# An antibody interface with a nematode death domain protein

The target was a death domain-containing protein from Caenorhabditis japonica, possibly just one domain of it. The binding site was a largely helical surface with adjoining loops, approached by an antibody Fv. All structures and binding effects described here were computed, not measured.

Target sequence: MGEPLNLSQITLISFMKRDILQQICDILDTDNTWETIAAYMPGIHLKDVEACKKFASFSQSPSKLLLRVWCAKGYTTNHLYQLFAKTKLIRLMRIIKPEVNEKFYYLEDKVLNLSKKSTKPKVNPPGSQSASRCKKTESKESSPAPTQSTS

Starting design: VH: EVQLVESGGGLVQPGGSLRLSCVASGLTVSRYAMSWVRQAPGKGLEWVSAIGGPPAATYYSDSVKGRFTISRDSSMNTLYLQMDSLRVEDTAVYFCARFSGYDDYDSDDGALGFDYWGQGTLVTVSS VL: QSVVTQPPSVSAAPGQKVTISCSGGSFDEPLVVVSWYQQLPGTAPKLLIYDATKRASGIPDRFSGSKSGTSATLDITGLQTGDEADYYCGTTDGLLYTTVFGGGTKLTVL

Numbering runs sequentially along each chain, without an antibody numbering scheme. Binder residues are marked heavy-chain or light-chain, and their contact partners belong to the target. Each step was made on, and compared with, the best design so far, called the reference.

## The loops of both chains

In step 1, the model predicted that heavy-chain P55W with light-chain E29K and D51Y greatly weakened the interface. Heavy-chain P55 had rested on target G74 and Y75, light-chain E29 had grazed K86, K88 and L114, and light-chain D51 had formed a salt bridge with K110. No reliable pose emerged. Added bulk and the loss of acids near lysines were both plausible causes.

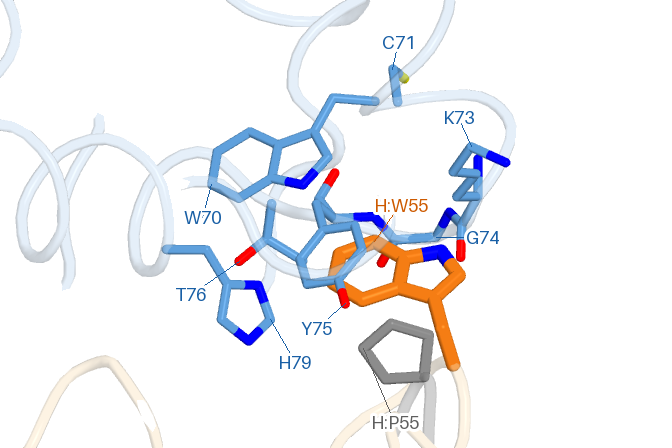
Heavy-chain P55W overlaid on the earlier pose near target G74 and Y75, with the old side chain gray, the new one orange and target residues blue. These views use one predicted model apiece and draw its polar contacts as dashes; the text follows the consensus of the predictions, so the two can differ.

Step 2, heavy-chain Y102H and D103N with light-chain L95W, seemed to hurt predicted binding badly. Heavy-chain Y102 had packed against target F104 and Y106, heavy-chain D103 had brushed H79, and light-chain L95 had lain against P42 and L83. Two hydrophobic contacts were altered at once, and the variant could not be placed with confidence.

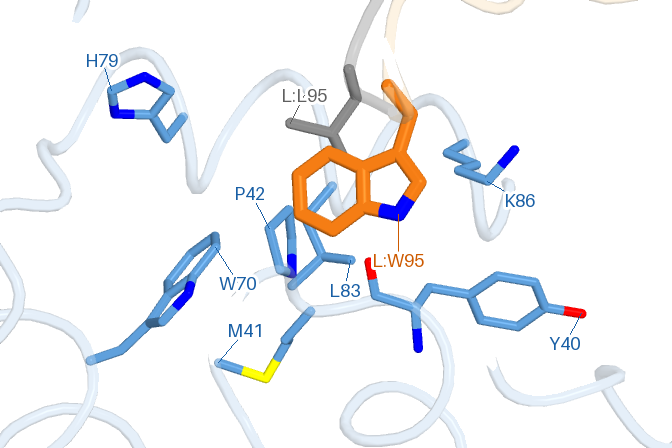
Light-chain L95W overlaid on the earlier pose near target P42, H79 and L83.

In the simulations of step 3, heavy-chain P55Y with light-chain D51Y and L96W bound far less favorably than the reference. Large aromatic groups replaced the residues facing target G74 and Y75, K110, and P42, respectively. The pose was uncertain, and no single change could be blamed.

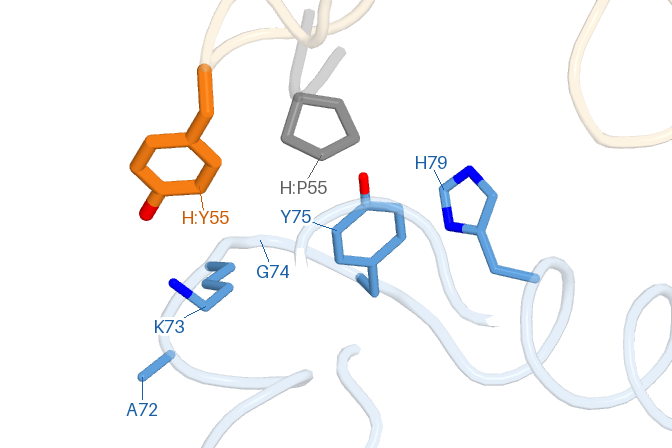
Heavy-chain P55Y overlaid on the earlier pose near target K73, G74 and Y75.

Step 4 made light-chain L95K alone, and predicted affinity fell sharply. Leucine had covered the nonpolar side chains of target P42 and L83, whereas the lysine variant found no dependable pose. Burying a charge is costly, which probably made lysine a poor match for this patch.

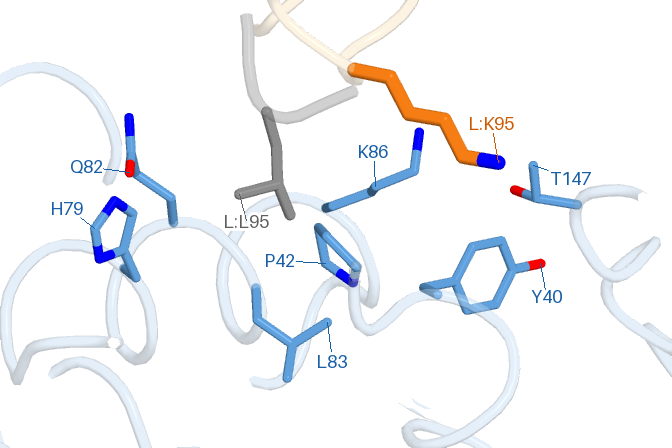
Light-chain L95K overlaid on the earlier pose near target P42, L83 and K86.

Step 5 brought heavy-chain P54R, which was predicted to help binding and became the reference. Both proline and arginine only skimmed target H79, so direct contacts did not explain the gain. The pose shifted: heavy-chain A57 met target P42, while light-chain P30 left K88 and light-chain D51 lost its salt bridge with K110.

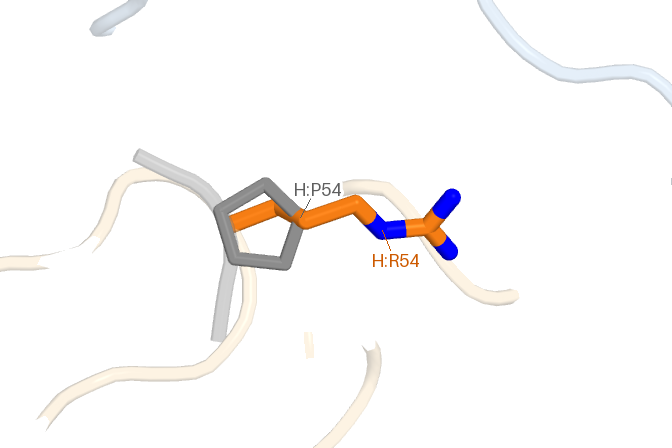
Heavy-chain P54R, with the old binder overlaid on the new pose and no target residue near enough to draw.

The model indicated that step 6, heavy-chain P55L with light-chain D51W and D93E, weakened the interface severely. In the reference, heavy-chain P55 sat against target K73, G74 and Y75, light-chain D51 had no stable partner, and light-chain D93 paired with K86. Glutamate kept the charge but lengthened its reach. Without a reliable pose, the cause remained open.

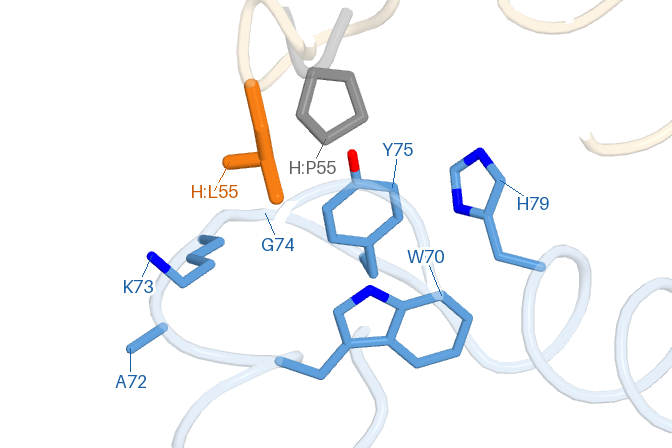
Heavy-chain P55L overlaid on the earlier pose near target K73, G74 and Y75.

## Heavy-chain CDR3 and its neighbors

Heavy-chain D106M, in step 7, seemed not to matter for predicted binding and was not kept. Aspartate had only grazed target K103, and methionine found no lasting partner, suggesting a peripheral position. A shift in pose separated heavy-chain P55 from K73, A57 from P42 and Y105 from I10 at little apparent cost.

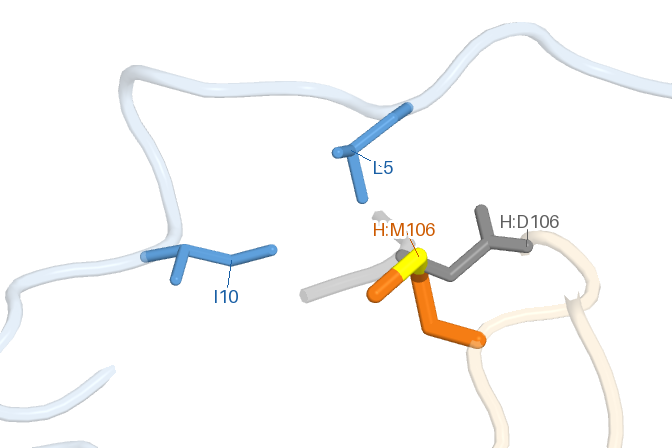
Heavy-chain D106M near target L5 and I10, with the old binder overlaid on the new pose.

In simulations, the step 8 variant, heavy-chain D104F and D108S with light-chain L96R, bound much less favorably. Phenylalanine lost the hydrogen bonds from heavy-chain D104 to target T76 and N78, while heavy-chain position 108 stayed out of contact. The light-chain arginine kept leucine's contact with P42 but lost K86, possibly through repulsion between like charges. Heavy-chain A57 and Y105 also slipped off P42 and I10, respectively.

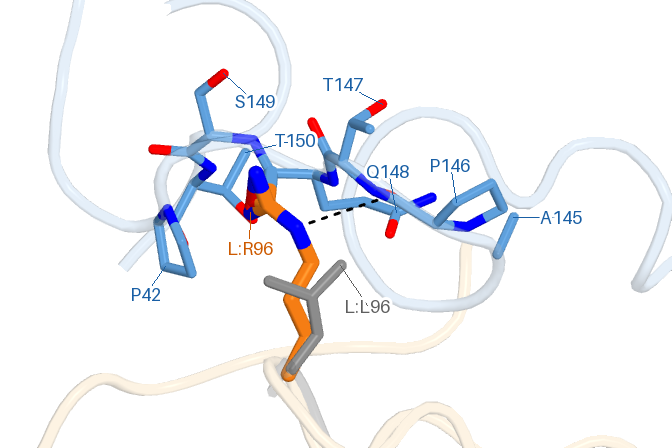
Light-chain L96R near target P42 and T147, with the old binder overlaid on the new pose.

With light-chain L95M in step 9, computed affinity decreased. Methionine retained leucine's contacts with target P42, Q82 and L83 and reached W70 too, but in a different pose. The patch may have preferred leucine's compact, branched shape to a longer, flexible chain.

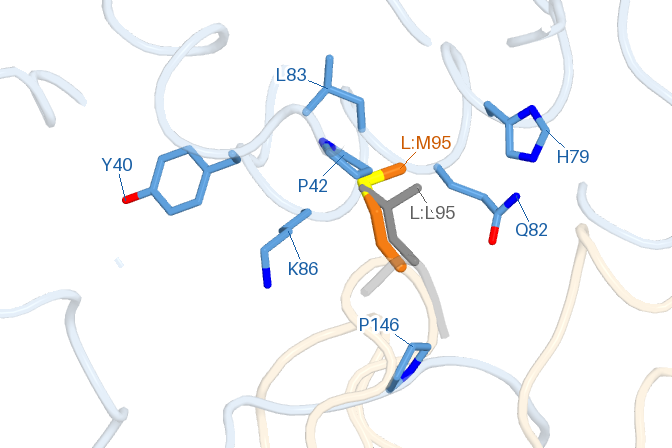
Light-chain L95M near target P42, Q82 and L83, with the old binder overlaid on the new pose.

Step 10, heavy-chain D104N, left predicted binding about the same, and the reference stood. The hydrogen bonds to target T76 and N78 disappeared, and the shifted pose loosened packing at K73, P42 and Q82. However, heavy-chain D109 gained a salt bridge with K103, and light-chain P30 met A85. The aspartate's bonds thus appeared replaceable.

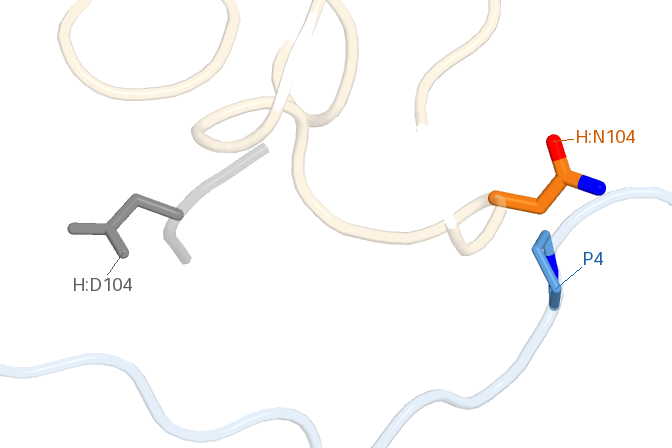
Heavy-chain D104N near target P4, with the old binder overlaid on the new pose.

## Light-chain CDR1, CDR3 and the heavy-chain loops

According to the model, step 11, heavy-chain D109E with light-chain E29Y and D93Y, greatly weakened the interface. Heavy-chain D109 had no steady partner, but light-chain E29 and D93 had formed salt bridges with target K88 and K86. Tyrosine could supply neither charge, a likely though untested reason that no convincing pose emerged.

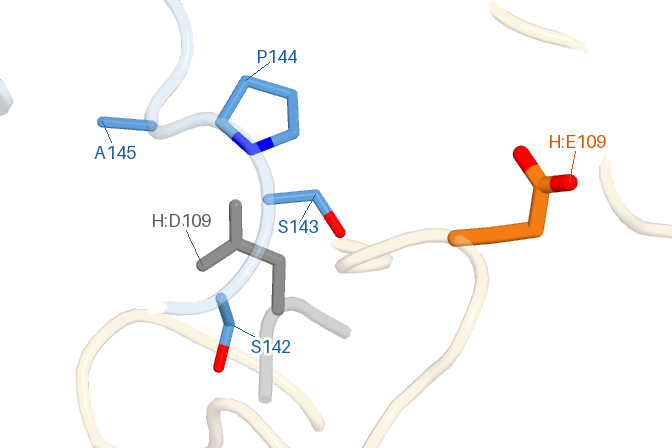
Heavy-chain D109E overlaid on the earlier pose near target S142, S143 and P144.

Light-chain P30G, in step 12, appeared very damaging to predicted binding. Proline had packed against target V111 and L114, and the glycine variant had no trustworthy pose. Glycine removed nonpolar surface and freed the backbone, so both packing and loop shape may have suffered.

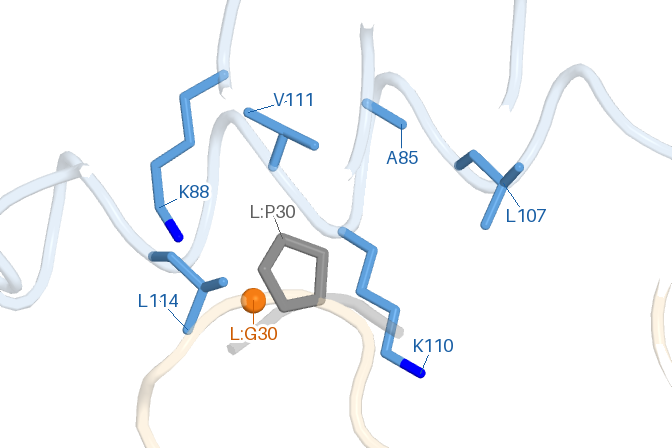
Light-chain P30G near target A85, V111 and L114.

Simulated binding in step 13, heavy-chain D104N and S107R with light-chain L95W, was far less favorable. The asparagine lost the bonds to target T76 and N78, and both new heavy-chain residues merely brushed K103. Tryptophan extended leucine's contacts to W70, H79 and K86 and hydrogen-bonded to the Y40 backbone. Yet light-chain L31 lost K86, and both light-chain L96 and heavy-chain A57 lost P42. The large ring may have displaced its neighbors, although the arginine could also have contributed.

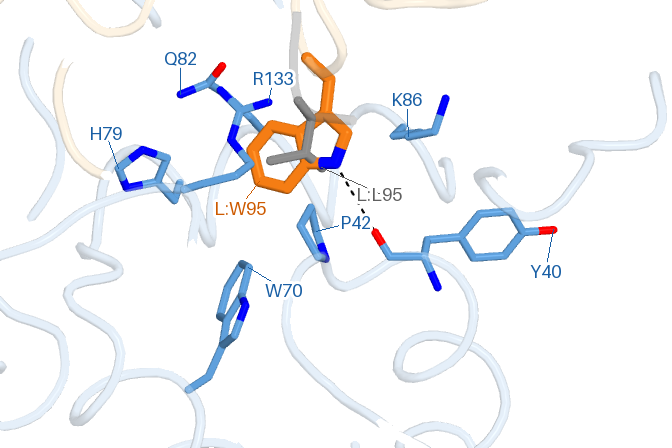
Light-chain L95W near target Y40, P42, W70 and K86.

Step 14 combined heavy-chain P55T and D109E with light-chain L31V, and expected affinity dropped steeply. Threonine kept target Y75 but lost K73 and G74, the glutamate made no stable contact, and the shorter valine held Q82 and K86 without reaching L107. Heavy-chain A57 also left P42. Thinner packing on both chains offered a plausible explanation.

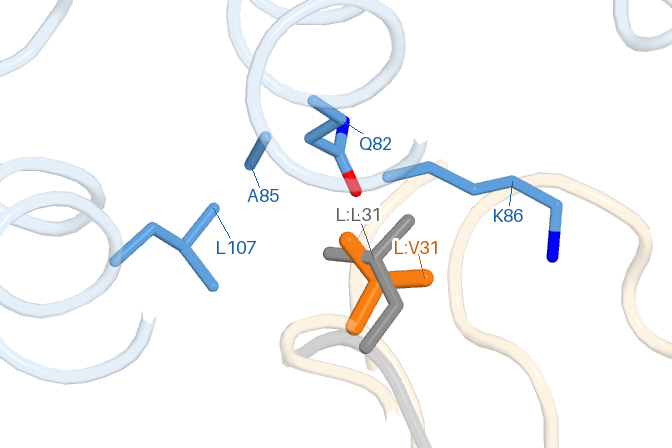
Light-chain L31V near target Q82, K86 and L107.

Step 15, heavy-chain D104R and Y105F with light-chain D93S, was predicted to hurt binding greatly. Heavy-chain Y105 had packed on target I10, T76 and H79 and hydrogen-bonded to the G74 backbone. The changes removed its hydroxyl, reversed the charge beside T76 and N78, and took away the acid paired with K86. No pose was secure enough to separate these effects.

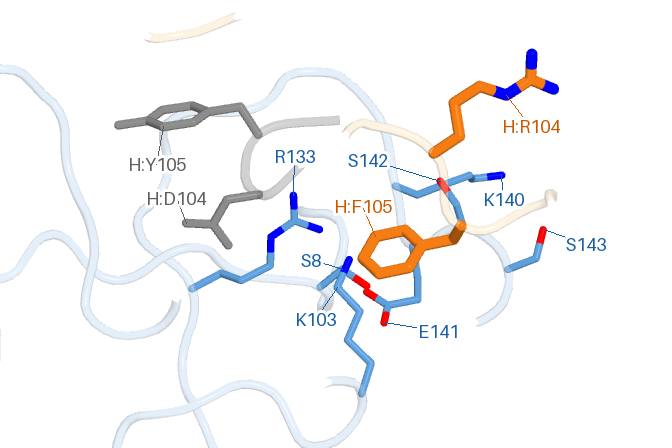
Heavy-chain Y105F and D104R overlaid on the earlier pose near target S8, K103 and E141.

The model found that light-chain P30M, in step 16, weakened the interface. Methionine kept target V111 and L114, added A85, K86 and K110, and made a backbone hydrogen bond with K86, which light-chain E29 now also paired with. In the shifted pose, however, heavy-chain Y102 left F104 and light-chain L96 left K86. Together with the glycine result, this suggested that proline's rigidity mattered as well as its nonpolar surface.

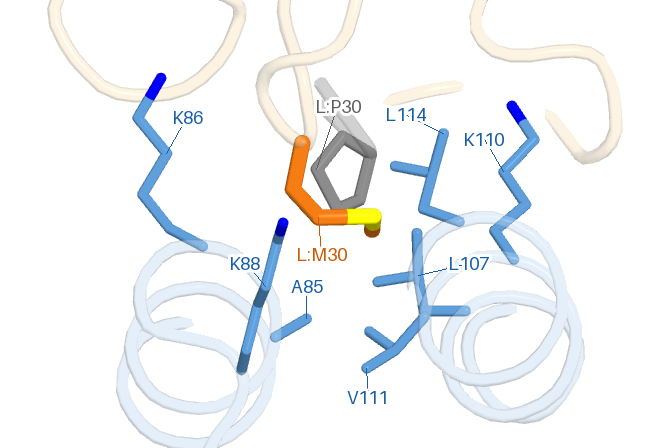
Light-chain P30M near target K86, V111 and L114.

Step 17, heavy-chain D104P and D108T with light-chain G94T, seemed to help predicted binding and became the reference. Proline traded aspartate's contacts for packing on target H79 and F104 and a backbone hydrogen bond with N78. The light-chain threonine made a backbone hydrogen bond with Q82, where glycine had no stable contact, while heavy-chain position 108 remained unengaged. As in step 10, heavy-chain D109 paired with K103 and light-chain P30 met A85. Stiffer loops may have helped, but no change was tested alone.

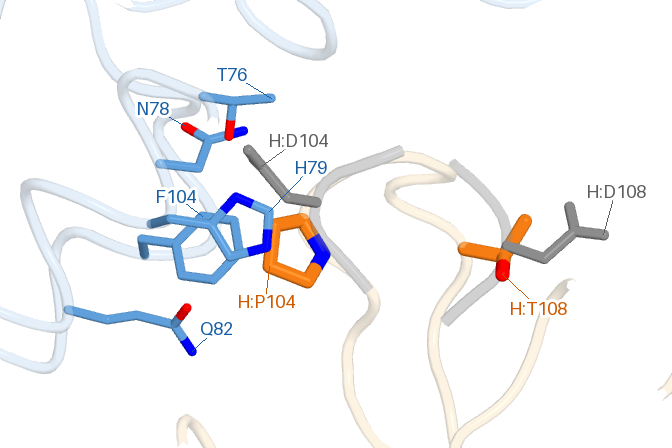
Heavy-chain D104P and D108T near target N78, H79 and F104, with the old binder overlaid on the new pose.

## The interface as a whole

The best design carried heavy-chain P54R, D104P and D108T and light-chain G94T. It had a confidently modelled interface and was predicted to bind far better than the starting design.

Final design: VH: EVQLVESGGGLVQPGGSLRLSCVASGLTVSRYAMSWVRQAPGKGLEWVSAIGGRPAATYYSDSVKGRFTISRDSSMNTLYLQMDSLRVEDTAVYFCARFSGYDPYDSTDGALGFDYWGQGTLVTVSS VL: QSVVTQPPSVSAAPGQKVTISCSGGSFDEPLVVVSWYQQLPGTAPKLLIYDATKRASGIPDRFSGSKSGTSATLDITGLQTGDEADYYCGTTDTLLYTTVFGGGTKLTVL

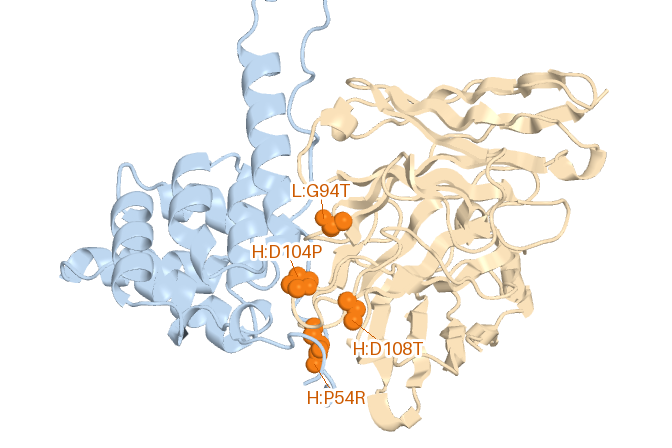
The final complex, with the target pale blue, the binder pale orange and side chains differing from the start as orange spheres.

The predictions favored compact nonpolar residues on the target's hydrophobic patches. The clearest cases, tested singly, were light-chain L95 against target P42 and L83, and light-chain P30 against V111 and L114. The best design also kept light-chain L31 on L107, light-chain L96 on P42, heavy-chain P55 on K73 through Y75, and heavy-chain Y102 and Y105 on F104 and H79, respectively. Acids at light-chain 93 and heavy-chain 109 met target K86 and K103, and heavy-chain K65 met E138. Evidence for these positions came only from combined changes or modelled contacts.

The predictions also favored arginine at heavy-chain 54, for unclear reasons, and heavy-chain P104 and T108 with light-chain T94 as a set. They argued against a positive charge or a longer side chain at light-chain 95, against flexible replacements for light-chain P30 and, less certainly, against removing acids that faced target lysines. Extra contacts at one position were no advantage when the surrounding loops lost theirs.